# Fitting a minibinder to a mixed hydrophobic and acidic surface

A site that mixes hydrophobic and charged groups poses a chemical dilemma. Covering nonpolar side chains is favorable, but stripping water from nearby carboxylates and backbone groups is costly unless the binder supplies new partners. The target here, a methylated-DNA-protein-cysteine methyltransferase related protein from Neisseriales, presents such a site: a helix bearing leucine, valine and alanine among charged residues, beside loops containing aspartate.

The complexes described below are computer models, and every binding outcome is a prediction drawn from them rather than a measurement.

Target sequence: MKADMQAMRDAILAVVAAIPYGTTMSYGAVARAAGYPRHARMVGRVLAHCDVDVPWHRVVNAKGQISPRGLDGSDDLQRVLLEAEGVLFGAESGKVQR

Starting minibinder, 93 residues: SPEEEREKFIATVIAELGPRVLKMKNPEKEIEKKAKYQIKNERFKRLIGMVNMSDVEKYVDEYLEEHKEKYSEKDRKRIRKFMRKIKEFKEAQ

Computed backbone of the complex, before any changes:
Amino acid sequence: MKADMQAMRDAILAVVAAIPYGTTMSYGAVARAAGYPRHARMVGRVLAHCDVDVPWHRVVNAKGQISPRGLDGSDDLQRVLLEAEGVLFGAESGKVQR
Amino acid sequence: SPEEEREKFIATVIAELGPRVLKMKNPEKEIEKKAKYQIKNERFKRLIGMVNMSDVEKYVDEYLEEHKEKYSEKDRKRIRKFMRKIKEFKEAQ
């Protein structure tokens, strides 16, 4: 891991921490806002391994969908957390609306 | 208090994660399986952290009573069982 990975991690976490209640951002949008537009995959990795309580559930894929995560249960949890904030999902598409 | 508000939030999340009216061949086993699976999820473990699960269980009961129009009696019974299994499995860890 390069010496600048700490700066990238901190920038990503700061962007995620600032996502307003009831809204979402894509992984790519988070990476761009953090100043690392070519590192969208690092956003997911940072959120999966961080010990800071940030609103990870507000980050969705570029299609506005919760990314499939196999059988670990995180998809259900993310959906419930977003719905608790008033986020609506298209019944057939599974995409966040508005 | 902040602790109380977090426990009430977690209770809402558990109630919403809990099984509702479903086409289940073995409802008892499916509820237990879902609870066991949920308690092993690292993100869920971080969410519940060190909260008092007996308090959370009380708040689940209160939440379900306040939202009777949203949850049938069958749904409420299943969600209460789900909450009890979450508590059991967390305490066994």

Each round makes one or more substitutions in the incumbent, the best design so far. Residues belong to the binder unless identified as the target's.

## Round 1: F9W/V13W

On helix 1, F9 rests against target L81, and V13 against target V80 and L81. Placing tryptophan at both positions brings a large predicted loss, so the starting design stays.

The variant cannot be placed reliably on the target. The bulky indoles may overcrowd the meeting of the helices, although neither can be blamed individually.

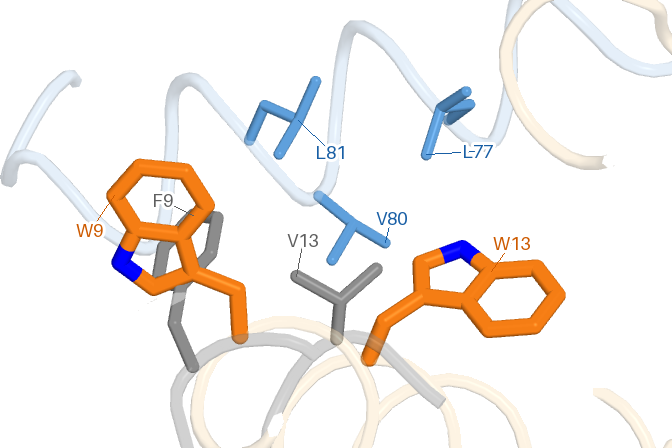
F9W/V13W laid onto the earlier pose near target L77, V80 and L81, with old side chains gray, new ones orange and target residues blue. In every panel, a dashed line is a polar contact in that particular model; some don't hold up in repeat predictions, and the text doesn't count them.

## Round 2: R6Y/E16L

Also on helix 1, R6 has no consistent target partner, while E16 lies against target V80. The pair is expected to hurt badly and is dropped.

No dependable binding geometry emerges, so contacts cannot explain the loss or assign it to either substitution.

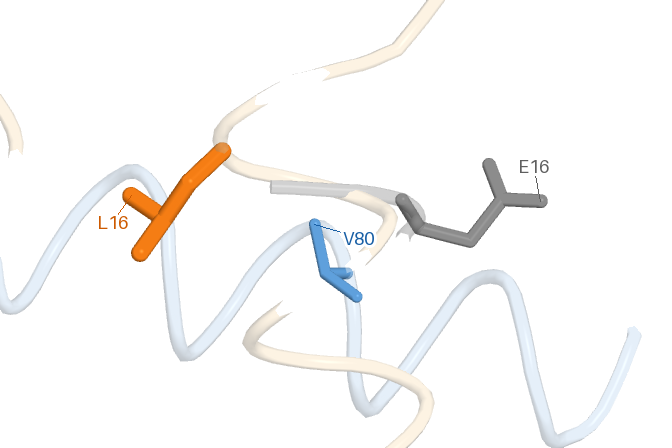
E16L overlaid on the earlier pose, beside target V80.

## Round 3: L47R

Binder L47, on helix 3, only grazes target L77. Arginine here is predicted to be very harmful, and the incumbent stands.

The modelled complex becomes uncertain. One plausible reason is that a long, charged side chain is poorly accommodated beside the hydrophobic patch, even where leucine made little contact.

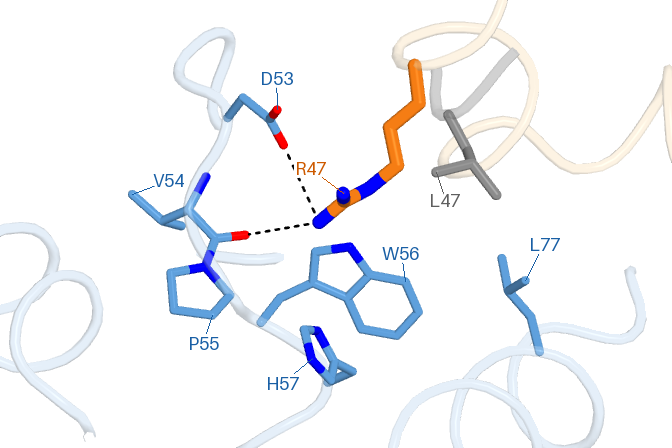
L47R with target D53, V54, P55, W56, H57 and L77.

## Round 4: V13P/Y37M

V13 contacts target V80 and L81, while Y37 on helix 2 lies against target L71 and D72 and hydrogen-bonds to their backbone. Together, the substitutions are predicted to impair binding severely and are not kept.

There is no trustworthy arrangement to inspect. Proline is a natural suspect because it lacks the amide hydrogen a helix needs, but this round does not separate the two changes.

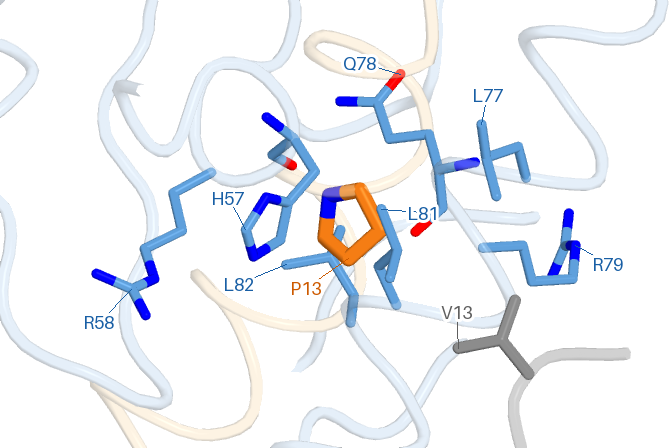
V13P laid onto the earlier pose, with target H57, R58, L77, Q78, R79, L81 and L82.

## Round 5: P19A/Q38Y

Neither P19 on helix 1 nor Q38 on helix 2 consistently touches the target. The pair is predicted to improve binding, and this variant becomes the incumbent.

A19 remains out of contact, while Y38 brushes target G73 and D76. Alanine may regularize helix 1, and tyrosine may extend the interface a little. Either or both could account for the gain.

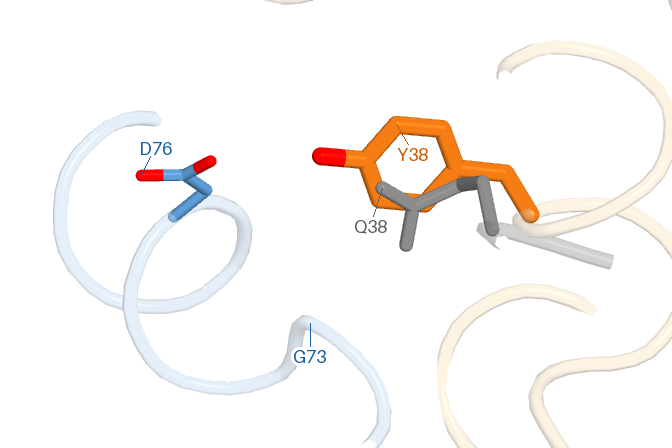
Q38Y near target G73 and D76.

## Round 6: N41S

N41, in the loop between helices 2 and 3, hydrogen-bonds to the backbone of target D72. Serine is predicted to be harmless but offers no advantage, so asparagine stays.

The shorter S41 keeps no regular target contact. The lost bond may be worth little overall, as often happens when water can satisfy the same groups.

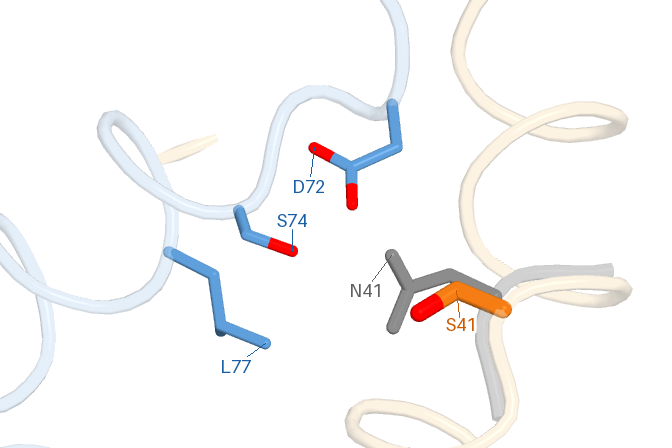
N41S with target D72, S74 and L77.

## Round 7: E16L/E42K

E16 sits against target V80, and E42 on helix 3 has no stable partner on the target. The result is a predicted gain, and both substitutions are carried forward.

L16 now covers target V80, E83 and A84, K42 hydrogen-bonds to the backbone of target A48, and R46 comes against target D51. Leucine probably suits the nonpolar face, while removing two carboxylates and adding a lysine should suit an acidic site. The credit cannot be divided. Still, E16L is evidently tolerable here, which casts suspicion on R6Y in round 2, although the background differs.

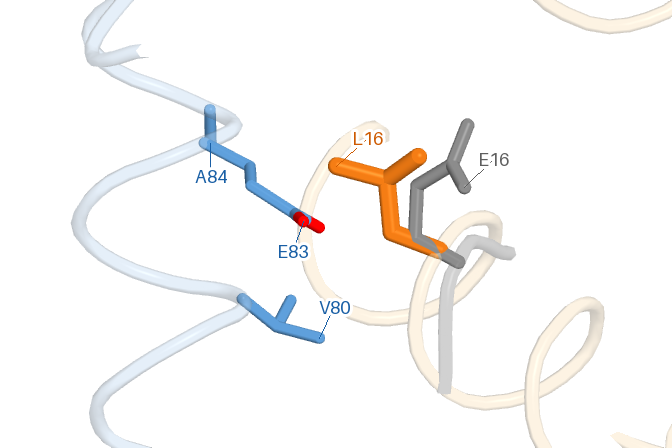
E16L beside target V80, E83 and A84.

## Round 8: R46E/L47F

On the incumbent's helix 3, R46 contacts target D51 and D53, and L47 meets target L81. This pair is expected to hurt and is set aside.

E46 disengages, F47 still meets target L81, and K42 loses its bond to target A48. Repulsion between glutamate and the target aspartates is a likely cause, though the larger phenylalanine could also shift the helix.

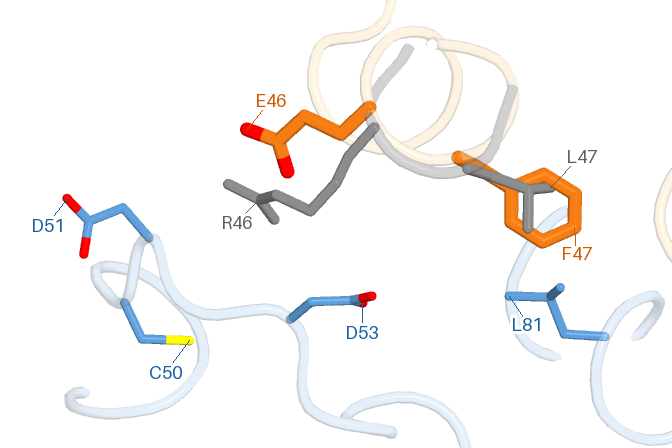
R46E/L47F with target C50, D51, D53 and L81.

## Round 9: T12E/E66K

T12 on helix 1 touches target A84, whereas E66 on helix 4 lies outside the interface. The predicted effect is neutral, leaving the incumbent unchanged.

E12 still touches target A84, and K66 finds no partner. Position 12 may be peripheral enough for glutamate to make contact while leaving its charge in water.

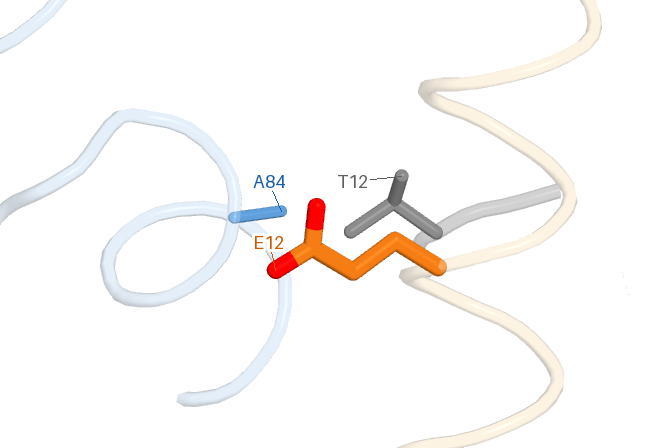
T12E next to target A84.

## Round 10: F9M/Y38L

F9 now spans target L81, A84 and E85, while Y38 lightly touches target D76 and L77. Replacing both is predicted to be harmful, so the aromatics stay.

M9 only skims target L81, and L38 falls out of contact. Y37 and N41 gain backbone hydrogen bonds to target L71 and D72, respectively, and Y37 settles against that aspartate. These gains apparently fail to offset the lost aromatic coverage.

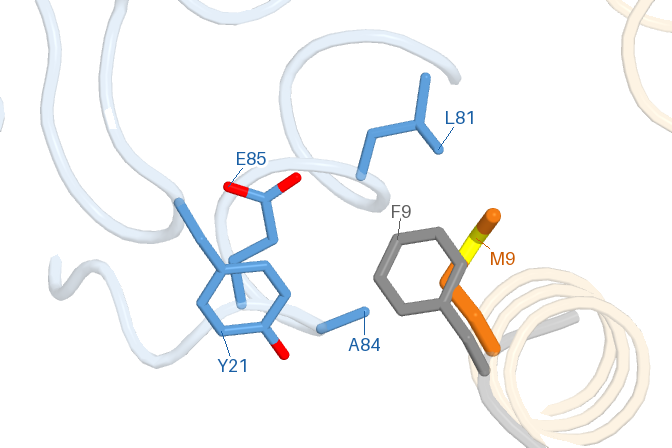
F9M with target Y21, L81, A84 and E85.

## Round 11: E73K

E73 on helix 5 makes no sustained contact with the target. Reversing its charge is expected neither to help nor to hurt, and is not adopted.

K73 is equally unengaged, suggesting that positive charge added away from the acidic site achieves little.

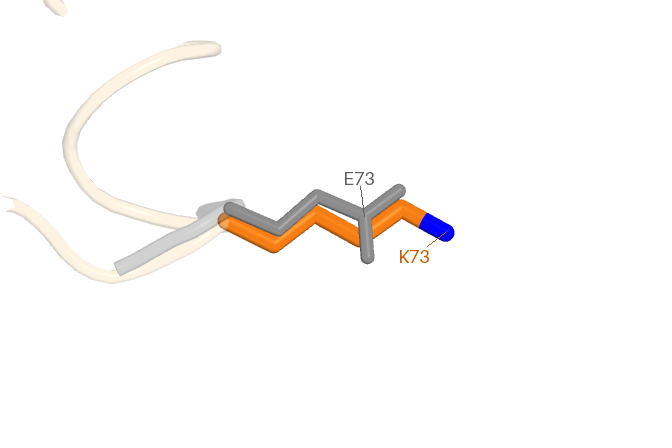
E73K, with no target residue close enough to draw.

## Round 12: Y37M

In the incumbent, Y37 makes only glancing contact with target G73 and S74. Methionine is predicted to be helpful, giving a new incumbent.

M37 nestles against target D72 and G73, Y38 settles onto target G73, and N41 gains a hydrogen bond to the backbone of target D72. The flexible methionine may let this whole region fit the target loop more closely. Its isolated benefit also points toward V13P as the problem in round 4, albeit in a different background.

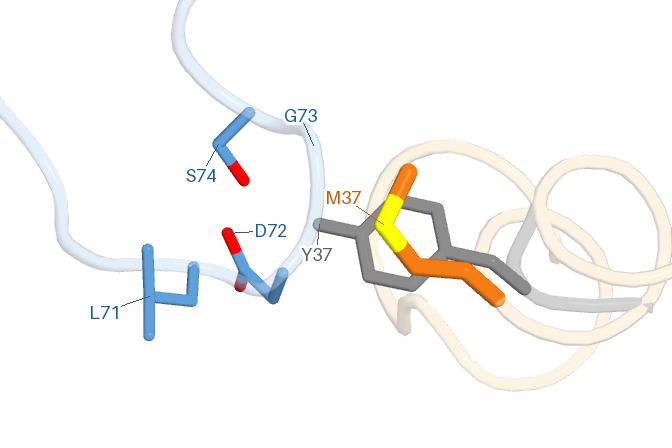
Y37M beside target L71, D72, G73 and S74.

## Round 13: F9P/R46K

F9 covers target L81, A84 and E85, and R46 leans on target D53. The combination is a predicted loss and is discarded.

P9 has no lasting target contact, while K46 hydrogen-bonds to the backbone of target D51. Lysine preserves the charge, whereas proline removes the aromatic ring and may distort helix 1, making F9P the likelier, though unproven, cause.

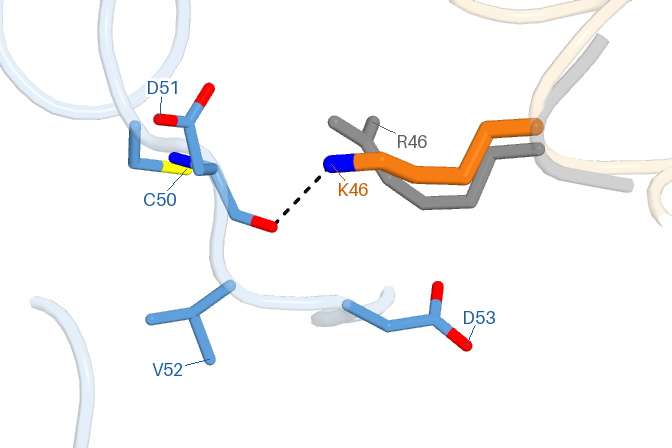
R46K with target C50, D51, V52 and D53.

## Round 14: I39L

I39 on helix 2 does not consistently reach the target. Leucine is predicted to be harmless, without benefit, and the incumbent keeps isoleucine.

L39 also stays outside the interface. Exchanging these similar hydrophobic side chains probably disturbs little.

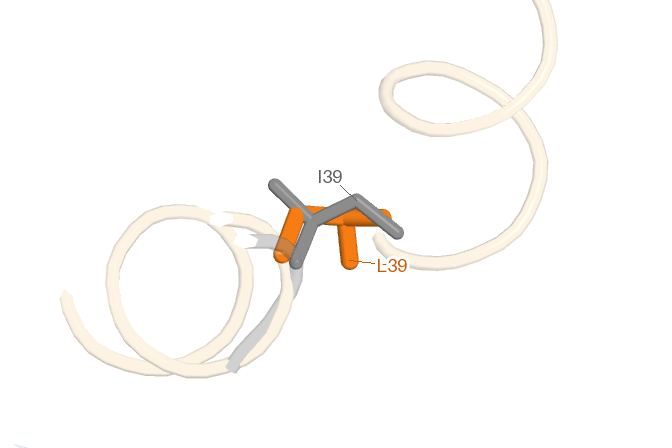
I39L, with no target residue near enough to show.

## Round 15: F9R/R43L

F9 lies across target L81, A84 and E85. R43 on helix 3 rests on target W56 and hydrogen-bonds to the backbone of target L47, but sits near the like charge of target R69. The pair is predicted to impair binding and is not retained.

R9 trades the ring's contacts for a salt bridge with target E85. L43 keeps contact with target W56 but loses the hydrogen bond. A new ion pair and relief from repulsion seem insufficient to repay those losses.

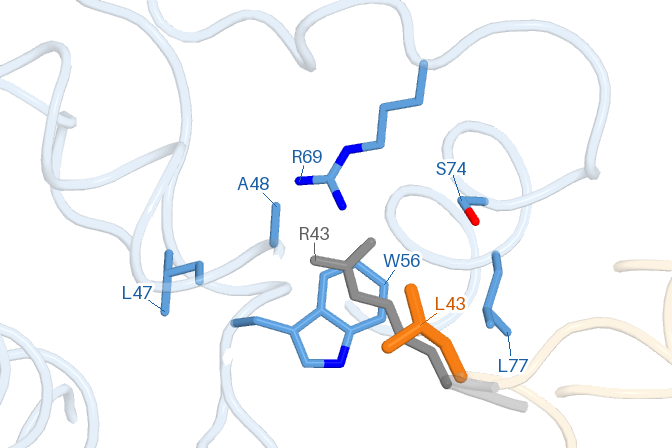
R43L with target L47, A48, W56, R69, S74 and L77.

## Round 16: Y71F

Y71 occupies a binder loop with no persistent target contact. Removing its hydroxyl leaves predicted binding about the same, so the incumbent remains.

F71 makes no regular contact either. Elsewhere, L16 loses touch with target E83 and A84, hinting that these contacts are secondary.

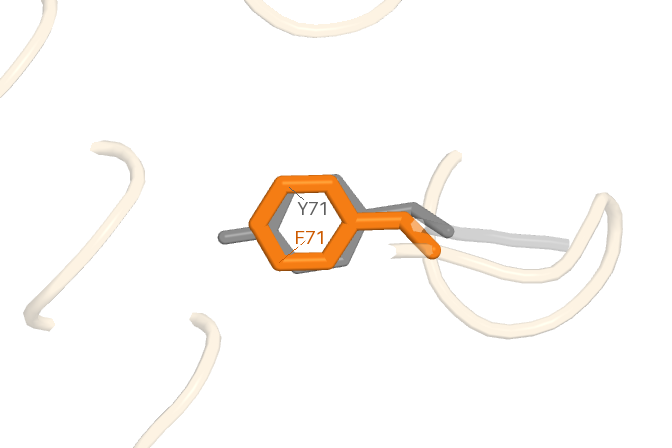
Y71F, with no target residue within drawing distance.

## Round 17: M37Y/R46Y

M37 lies against target D72 and G73, and R46 against target D53. Tyrosine at both positions is expected to hurt, and neither is kept.

Y37 contacts target L71, D72 and G73, hydrogen-bonding to the backbone of the leucine and glycine, while Y46 still meets target D53. Y38 gains contact and a hydrogen bond with target D76, but R20 loses its packing there, and N41 loses a hydrogen bond to target D72. Undoing round 12 and removing a positive charge beside an aspartate may both contribute.

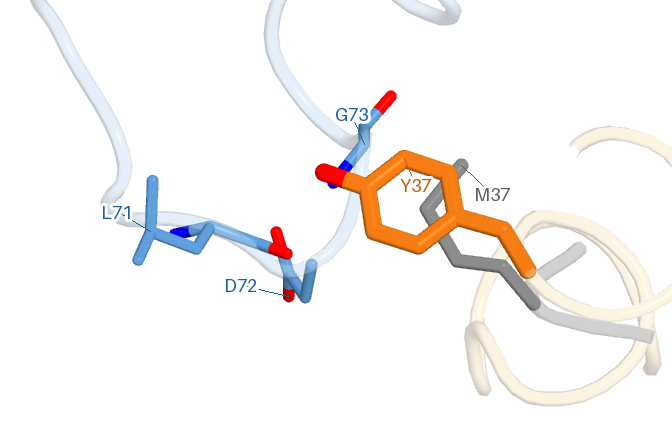
M37Y near target L71, D72 and G73.

## The final design

The best design overall is the round 12 variant, E16L/P19A/Y37M/Q38Y/E42K. It represents a large predicted gain over the start, and its interface is modelled with confidence.

Final sequence: SPEEEREKFIATVIALLGARVLKMKNPEKEIEKKAKMYIKNKRFKRLIGMVNMSDVEKYVDEYLEEHKEKYSEKDRKRIRKFMRKIKEFKEAQ

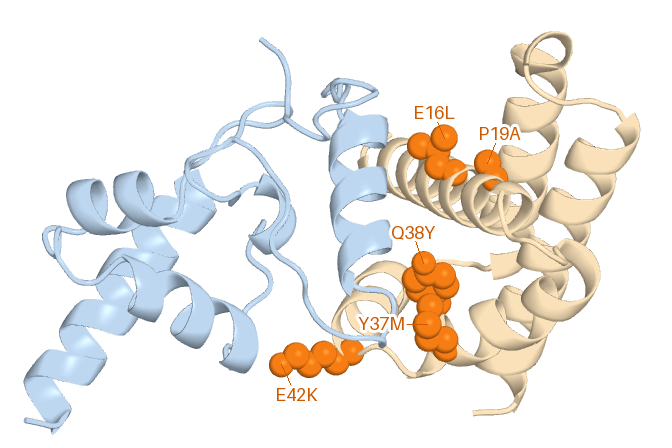
The whole final complex, with the target pale blue, the binder pale orange and side chains that differ from the start as orange spheres.

## What this target wants from a binder

The predictions favor a fitted nonpolar surface over target L77, V80, L81 and A84. F9, V13, L16 and L17 supply it from helix 1, with F44 and L47 from helix 3. The preferred combination has phenylalanine at 9, compact valine at 13 and leucine at 16, although these positions were only changed in pairs. L17 and F44 were never varied.

At the target loop around D72 and G73, the predictions favor flexible methionine at 37 over tyrosine, with Y38 alongside. N41 contributes hydrogen bonds, though serine was tolerated earlier.

Positive charge appears most useful where it has a local partner. In the final model, R20 forms a salt bridge with target D76, R46 meets target D53, and R43 combines contact on target W56 with a backbone hydrogen bond.

The predictions disfavor arginine at 47 and, on the less direct evidence of paired substitutions, proline or crowded tryptophans in helix 1, tyrosine at 6 and glutamate at 46. They also caution against giving up well-fitted nonpolar contact merely to gain a hydrogen bond or salt bridge.